# Reading an antibody interface on an Hsp90 activator-like protein

The starting design is an antibody Fv modelled against the Activator of Hsp90 ATPase homolog 1-like protein from Actinomycetes. VH sits over a helix and the target's C-terminal tail, while VL lies along the N-terminal strand.

Target: MRSTSARAEIEVAVDPLHAFTAFTAEIDQWWVPGPINYFRADVATGMEIEPGLGGRVLEHRDPHPALVIAEVIDWQPGRLLKLRGIVDDTETEIRFDPTVAGTRIRVHQYLLPGGTEAFLFWPNVLGWLIPYVEPSPSKGK

Starting design: VH: QVQLVQSGAEVKKPGASVKVSCKAFGYTSTDYYLHWVRQAPGQGLEWVGWILIAIGFPNYAQKFQGRVTMTRDTSISTAYMELSRLRSDDTAVYYCARLLNDAVYFDIWGQGTMVTVSS VL: DIQMTQSPSSVSASVGDRVTIACRASESIEQGLNWYQQRPGKAPQLLIYAADNLKSGVPSRFSGSGSGTDFTLTINSLQPEDFATYYCQQNVQFPWTFGGGTKLEIK

Here is the predicted structure of the unmutated complex.
Amino acid sequence: MRSTSARAEIEVAVDPLHAFTAFTAEIDQWWVPGPINYFRADVATGMEIEPGLGGRVLEHRDPHPALVIAEVIDWQPGRLLKLRGIVDDTETEIRFDPTVAGTRIRVHQYLLPGGTEAFLFWPNVLGWLIPYVEPSPSKGK
Amino acid sequence: QVQLVQSGAEVKKPGASVKVSCKAFGYTSTDYYLHWVRQAPGQGLEWVGWILIAIGFPNYAQKFQGRVTMTRDTSISTAYMELSRLRSDDTAVYYCARLLNDAVYFDIWGQGTMVTVSS
Amino acid sequence: DIQMTQSPSSVSASVGDRVTIACRASESIEQGLNWYQQRPGKAPQLLIYAADNLKSGVPSRFSGSGSGTDFTLTINSLQPEDFATYYCQQNVQFPWTFGGGTKLEIK
Repeated sequence: MRSTSARAEIEVAVDPLHAFTAFTAEIDQWWVPGPINYFRADVATGMEIEPGLGGRVLEHRDPHPALVIAEVIDWQPGRLLKLRGIVDDTETEIRFDPTVAGTRIRVHQYLLPGGTEAFLFWPNVLGWLIPYVEPSPSKGK
Repeated sequence: QVQLVQSGAEVKKPGASVKVSCKAFGYTSTDYYLHWVRQAPGQGLEWVGWILIAIGFPNYAQKFQGRVTMTRDTSISTAYMELSRLRSDDTAVYYCARLLNDAVYFDIWGQGTMVTVSS
Repeated sequence: DIQMTQSPSSVSASVGDRVTIACRASESIEQGLNWYQQRPGKAPQLLIYAADNLKSGVPSRFSGSGSGTDFTLTINSLQPEDFATYYCQQNVQFPWTFGGGTKLEIK
């Protein structure tokens, strides 16, 4: 049985707009290089999300033109990012909900018709965002 | 063959601290989380926290905040968990467990370290 | 935190029996559920990940099912080596939490 959706979430100790900015404008600073994070890991040189509705999610591969991974289909700074996969048949929703301690970031990814499997490694990927946005270790009080 | 080997059993008094080590054999990559999970006698498994080995960044369960410190020394492939202000209900077997960056489960567990807290 | 509830807490069965073990999450975890086997005196070992995927090398008599909040581990044709405690575990939200365990005893 193949997974038709994937879910992961973390809580980070920064406000929702900060978390959204880290997830989007600063993605290349925490998106760990490798075969689970890149479609062409052998040649990939970076990751970019162009802001706003219709923006592109780019896997850079200098000197060749970037690979377009997805399209931004919903862009609500500090609240919601929604992506339509171009190199896979997925739709990915990233919610940013305020909490007492900061922001809960929730990823839900769904298969579109023709899709094979949702990305199971979202928990690992989100774990890398924590040290990027939190200047000190995540410990109580 | 890849394995995690933990330090030996400890007997401590209430109020003391314990430091458990977990040494990785059979590989040298730092691209993983090391999780710590404990099991009180006759009880289930309880997550304590993790440390990202490459950068030494820990994340603790709220229950242990302020009492636990997780560190590592990559030059000897060894991670540590220190638990302070011990109480009798900290008596448990403490496991380290590896989560590779490309895995969704703990693929290798240490053999466990029994920590007994008694007066 | 996501609470994981297992039932039954123990079960007694004979070699060759079919055994089912239930796990319930306090909120939807979709398919973010692992099953571990723990033999007495040993560390847990993975059986099933993502609700229904067998780890390489795990006998085909083990199977998992479920999505959302309700999950099942099934052992078809129980063998003597299956005497152990079984734990479910969610991996969608830190802290990663385990069920209370099900101890399987062979009659």

The structures and all effects on binding are a model's best guesses, computed rather than measured. Numbering runs sequentially along each chain. Antibody residues carry VH or VL, and unprefixed residues belong to the target.

On the helix, VH Tyr33 and CDR-H3 hydrogen-bond to Asn124, and CDR-H2 covers Trp128, Ile130 and Pro131. On the strand, CDR-L1 and CDR-L3 meet Ser5, Arg7 and Glu9. Each step makes one or two swaps in the incumbent, the best design so far, and is judged against it.

## CDR-H3 and its neighbouring loops

What happens with VH A103V/VL V92M?

Prediction: Predicted affinity is far lower. In the incumbent, the VH Ala103 backbone hydrogen-bonds to Asn124, while VL Val92 rests on Arg7 and pairs its backbone with that of Glu9. Backbone bonds need a close approach, which larger side chains may obstruct, but the variant has no reliable pose to confirm this.

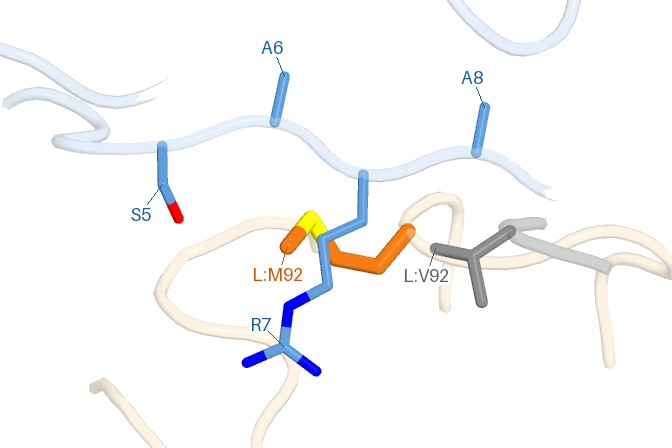
VL V92M beside Ser5, Ala6, Arg7 and Ala8, with the old side chain gray, the new one orange and target residues blue. Only one of the repeated predictions is pictured each time, with dashes for its possible hydrogen bonds; the discussion ignores those that don't recur across predictions.

How does VH P58M/A103L fare?

Prediction: Far lower predicted affinity, with no dependable placement on the target. VH Pro58 had leaned on Pro137, and methionine gives up its rigid ring. Both pairs that enlarge VH Ala103 fare badly, suggesting little room near Asn124, though neither tests that swap alone.

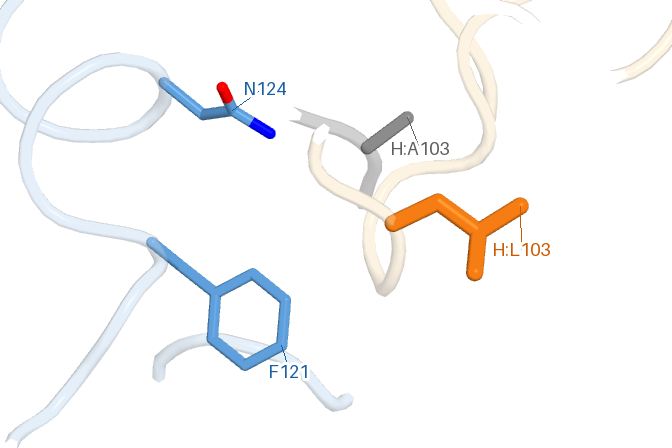
VH A103L near Phe121 and Asn124.

What does VL F94Y do?

Prediction: Predicted affinity is higher, and this variant becomes the incumbent. VL Phe94 only grazed Glu9 and Ile10, whereas tyrosine settles against Ile10. The hydroxyl extends the ring's reach, which plausibly improves the fit. Elsewhere, VH Tyr33 gains packing with Asn124 and VL Gln31 bonds to the Ser5 backbone, while VH Asn101 leaves Trp128.

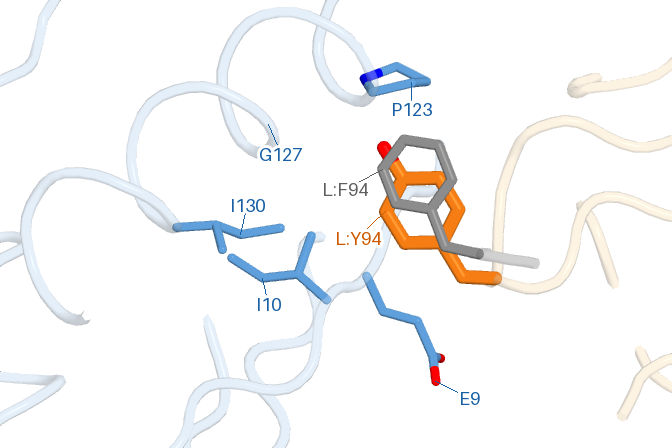
VL F94Y among Glu9, Ile10, Pro123, Gly127 and Ile130.

## The helix face and the strand edge

How does the interface respond to VH L52F?

Prediction: Predicted affinity drops sharply. VH Leu52 lay against Trp128, and with phenylalanine the complex cannot be placed with confidence. Both side chains are hydrophobic, so shape is the likelier cause: a broad, rigid ring may not fit beside the helix.

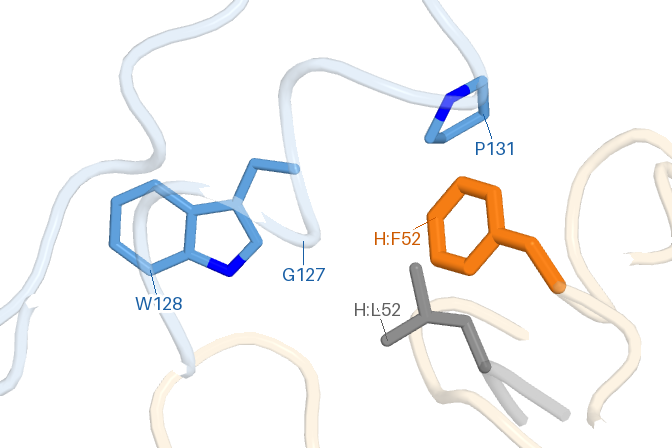
VH L52F next to Gly127, Trp128 and Pro131.

What about VH Y33I/F57Y?

Prediction: Much lower predicted affinity, and the pose is uncertain. VH Tyr33 had bonded to the Asn124 backbone and covered Asn124 and Gly127; VH Phe57 had spanned Ile130, Pro131, Glu134 and Pro137. Glycine leaves a flat patch on a helix that may suit a ring better than branched isoleucine, but this pair alone cannot assign the loss.

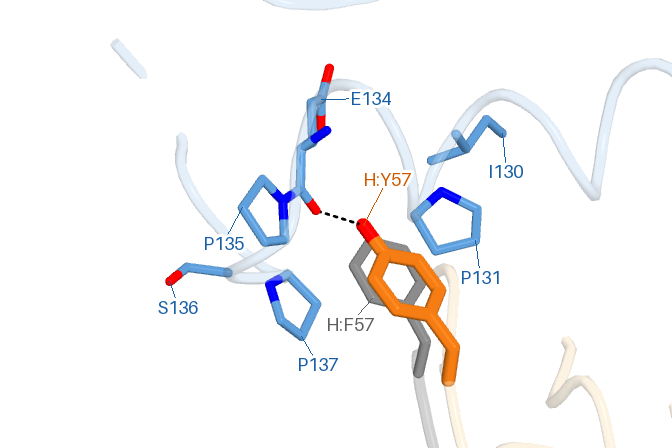
VH F57Y with Ile130, Pro131 and Glu134 through Pro137.

Where does VH F57I/VL N53F lead?

Prediction: To far lower predicted affinity, without a trustworthy pose. Isoleucine probably cannot cover the broad surface beneath VH Phe57. VL Asn53 only skimmed Met1, Arg2 and Ser3, and a bulky hydrophobic ring there may carry its own cost.

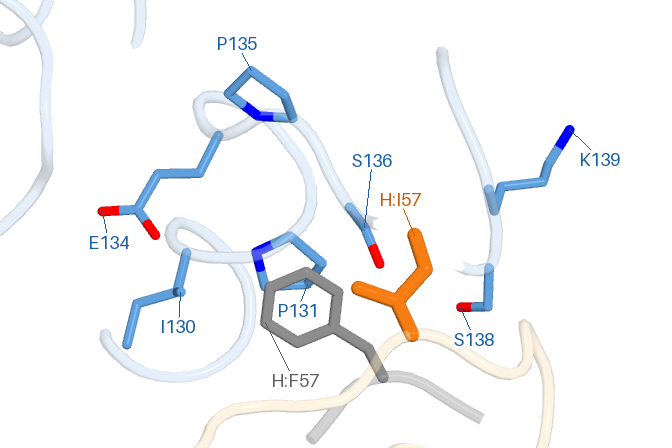
VH F57I near Ile130, Pro131, Glu134 and Lys139.

What follows from VL V92L/Q93H?

Prediction: Predicted affinity is far lower. VL Val92 held against Arg7 and bonded to the Glu9 backbone, while VL Gln93 also hydrogen-bonded to Glu9. A longer branch and a stiffer polar group could upset this close pairing, although no convincing pose emerges to show how.

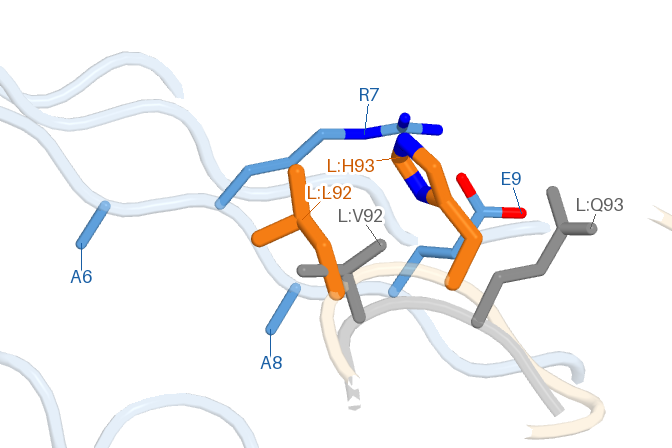
VL V92L/Q93H laid onto the incumbent's pose, beside Ala6 through Glu9.

How does VH F57W/VL S28Q compare?

Prediction: Its predicted affinity is much lower, and its contacts cannot be read reliably. Tryptophan keeps VH position 57 aromatic but may be too wide for the surface between Pro131 and Pro137. Alternatively, glutamine may disturb the backbone bond from VL Ser28 to Arg7.

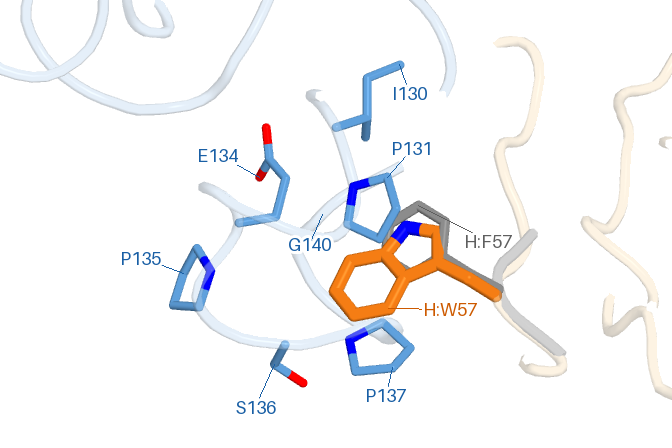
VH F57W beside Ile130, Pro131, Glu134, Pro137 and Gly140.

And VH Y33G/VL N53F?

Prediction: Predicted affinity falls far below the incumbent's, with no settled pose. Glycine removes the entire side chain that covered Asn124 and Gly127, and it loosens the loop. That is a plausible cause, but VL N53F, near the target's N-terminus, again comes untested on its own.

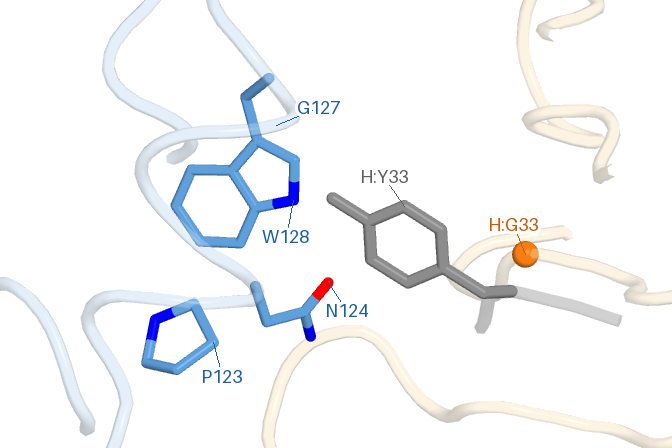
VH Y33G facing Pro123, Asn124, Gly127 and Trp128.

## Along the helix from Pro123 to the tail

What is the effect of VL N91G?

Prediction: Predicted affinity is about the same, so the incumbent stays. Asparagine and glycine both merely brush Pro123, suggesting that the VL Asn91 side chain contributes little.

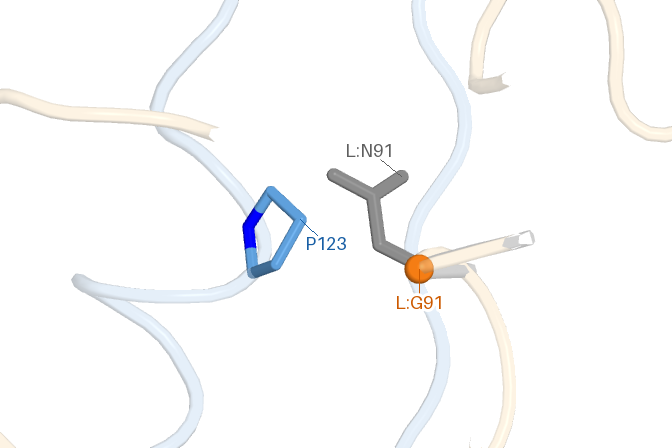
VL N91G beside Pro123.

What comes of VH Y33F/F57Y?

Prediction: Higher predicted affinity, and both swaps enter the incumbent. VH Phe33 gives up the hydrogen bond to Asn124 and lies on Gly127 and Trp128. VH Tyr57 retains the old ring's contacts, adds Pro135 and hydrogen-bonds to the Glu134 backbone, while VH Leu52 loses touch with Trp128.

This variant differs from VH Y33I/F57Y only at VH position 33, so phenylalanine is strongly favored over isoleucine there, presumably for its flat ring. How the two swaps share the gain over the previous incumbent remains unresolved.

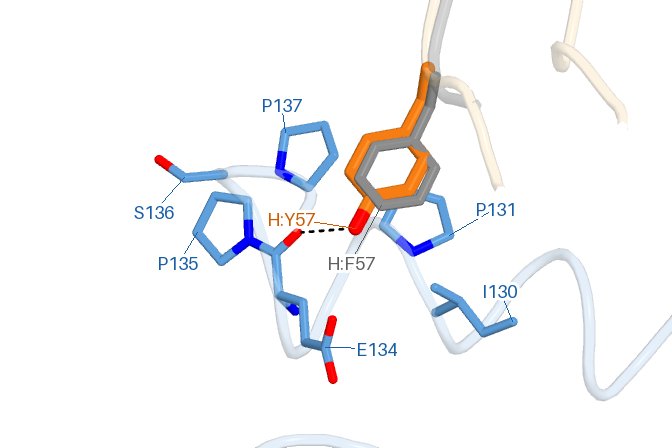
VH F57Y alongside Ile130, Pro131, Glu134, Pro135 and Pro137.

What does VH L100P/F106M bring?

Prediction: Predicted affinity is higher, and the pair is carried forward. VH Leu100 had a backbone bond to Asn124, which proline hardly reaches, and neither residue at VH position 106 keeps a consistent target contact. VL Glu30 gains packing with Ser5, and VH Asp102 leaves Ile36. These contacts do not explain the gain; a stiffer or better-seated CDR-H3 is one possibility.

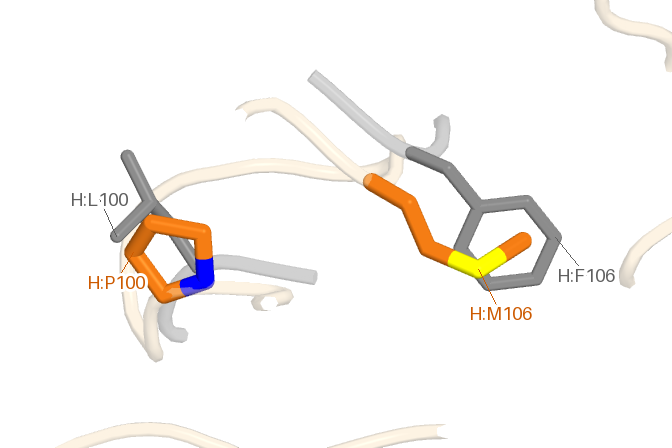
VH L100P/F106M, with no target residue near enough to be drawn.

## The VL loops and CDR-H2

How does VL Y94Q turn out?

Prediction: Predicted affinity is lower. Glutamine loses tyrosine's packing with Ile10 and makes only glancing contact with Glu9 and Ile130. Since tyrosine also outperforms phenylalanine, the position seems to benefit from a ring and a polar tip together.

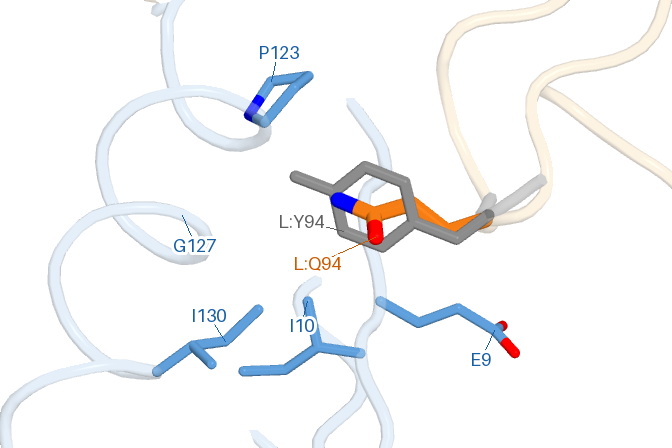
VL Y94Q among Glu9, Ile10, Pro123, Gly127 and Ile130.

What results from VH V104I/VL E30D?

Prediction: Predicted affinity is essentially unchanged, and neither swap is kept. VH Ile104 touches Leu120 and Phe121 just as valine did. VL Asp30 keeps the Ser5 hydrogen bond, adds one to His108 and forms a salt bridge with Arg7. However, Arg7 loses its salt bridge to VL Glu27 and its bond to the VL Ser28 backbone, so gains and losses may cancel.

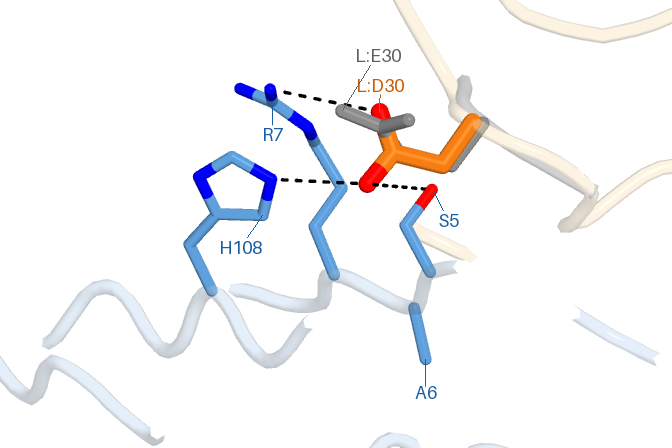
VL E30D with Ser5, Ala6, Arg7 and His108.

Where does VH W50Y/VL N91V land?

Prediction: Far lower in predicted affinity. VH Trp50 pressed against Ile130, whereas the smaller tyrosine scarcely reaches it or Gly127. VL Val91 stays as marginal to Pro123 as asparagine was. Elsewhere, VH Phe33 picks up Asn124, and VL Glu30 trades Ala6 for His108. Lost cover over Ile130 is the apparent cause, though tolerance of glycine at VL position 91 does not guarantee room for valine.

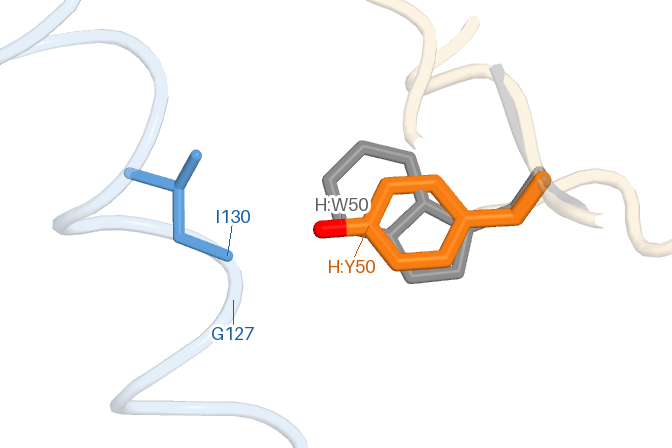
VH W50Y near Gly127 and Ile130.

What happens with VH Y57L/VL Q93R?

Prediction: Predicted affinity is much lower. VH Leu57 touches Pro131 and Lys139 but loses the rest of tyrosine's footprint, including the Glu134 bond, and VH Pro58 parts from Pro137. VL Arg93 turns the hydrogen bond with Glu9 into a salt bridge, yet also approaches the target's positively charged Arg104. Lost packing and charge repulsion could both contribute.

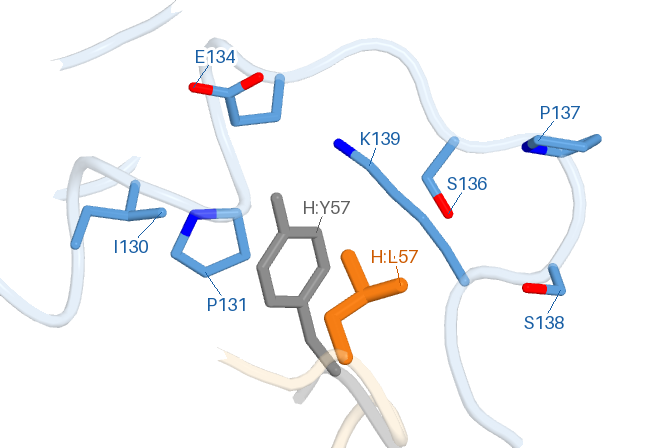
VH Y57L beside Ile130, Pro131, Glu134, Pro137 and Lys139.

## The whole interface

The best design in the series combines VH Y33F/F57Y/L100P/F106M with VL F94Y. Its predicted affinity is far higher than the starting design's, and its interface is modelled with confidence.

Final design: VH: QVQLVQSGAEVKKPGASVKVSCKAFGYTSTDYFLHWVRQAPGQGLEWVGWILIAIGYPNYAQKFQGRVTMTRDTSISTAYMELSRLRSDDTAVYYCARLPNDAVYMDIWGQGTMVTVSS VL: DIQMTQSPSSVSASVGDRVTIACRASESIEQGLNWYQQRPGKAPQLLIYAADNLKSGVPSRFSGSGSGTDFTLTINSLQPEDFATYYCQQNVQYPWTFGGGTKLEIK

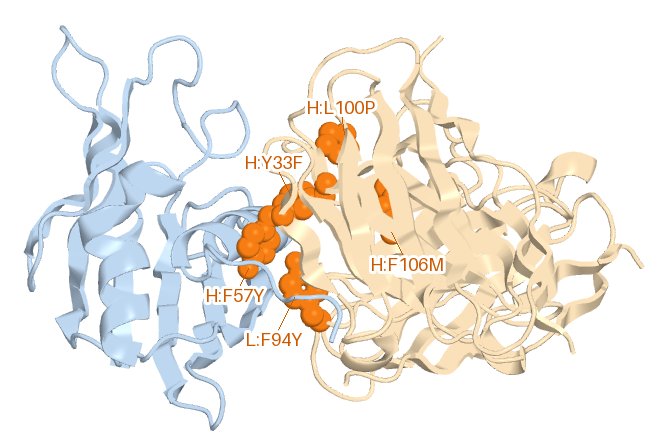
The whole final complex, with the target pale blue, the antibody pale orange and side chains that differ from the start as orange spheres.

Along the helix and tail, the predictions favor aromatic side chains of particular sizes: VH Phe33 over Gly127 and Trp128, VH Trp50 on Ile130, and VH Tyr57 stretching from Ile130 to Pro137 with a bond to the Glu134 backbone. CDR-H3 holds Asn124 through the backbones of VH Asn101 and the small VH Ala103, while the branched hydrophobic VH Val104 covers Leu120 and Phe121. VH Pro100 and VH Met106 are favored as a pair, perhaps for loop shape.

Along the strand, the predictions favor acidic side chains at VL positions 27 and 30 near Arg7, compact VL Val92 and neutral, polar VL Gln93 at Glu9, and VL Tyr94 against Ile10.

Single swaps argue against phenylalanine at VH position 52 and glutamine at VL position 94. Paired swaps argue, less directly, against removing the rings at VH positions 33 and 57, shrinking VH Trp50, placing tryptophan at VH position 57, or enlarging VH Ala103 and VL Val92. An added salt bridge does not by itself ensure higher predicted affinity, so weigh it against nearby charges and any contacts lost along with it.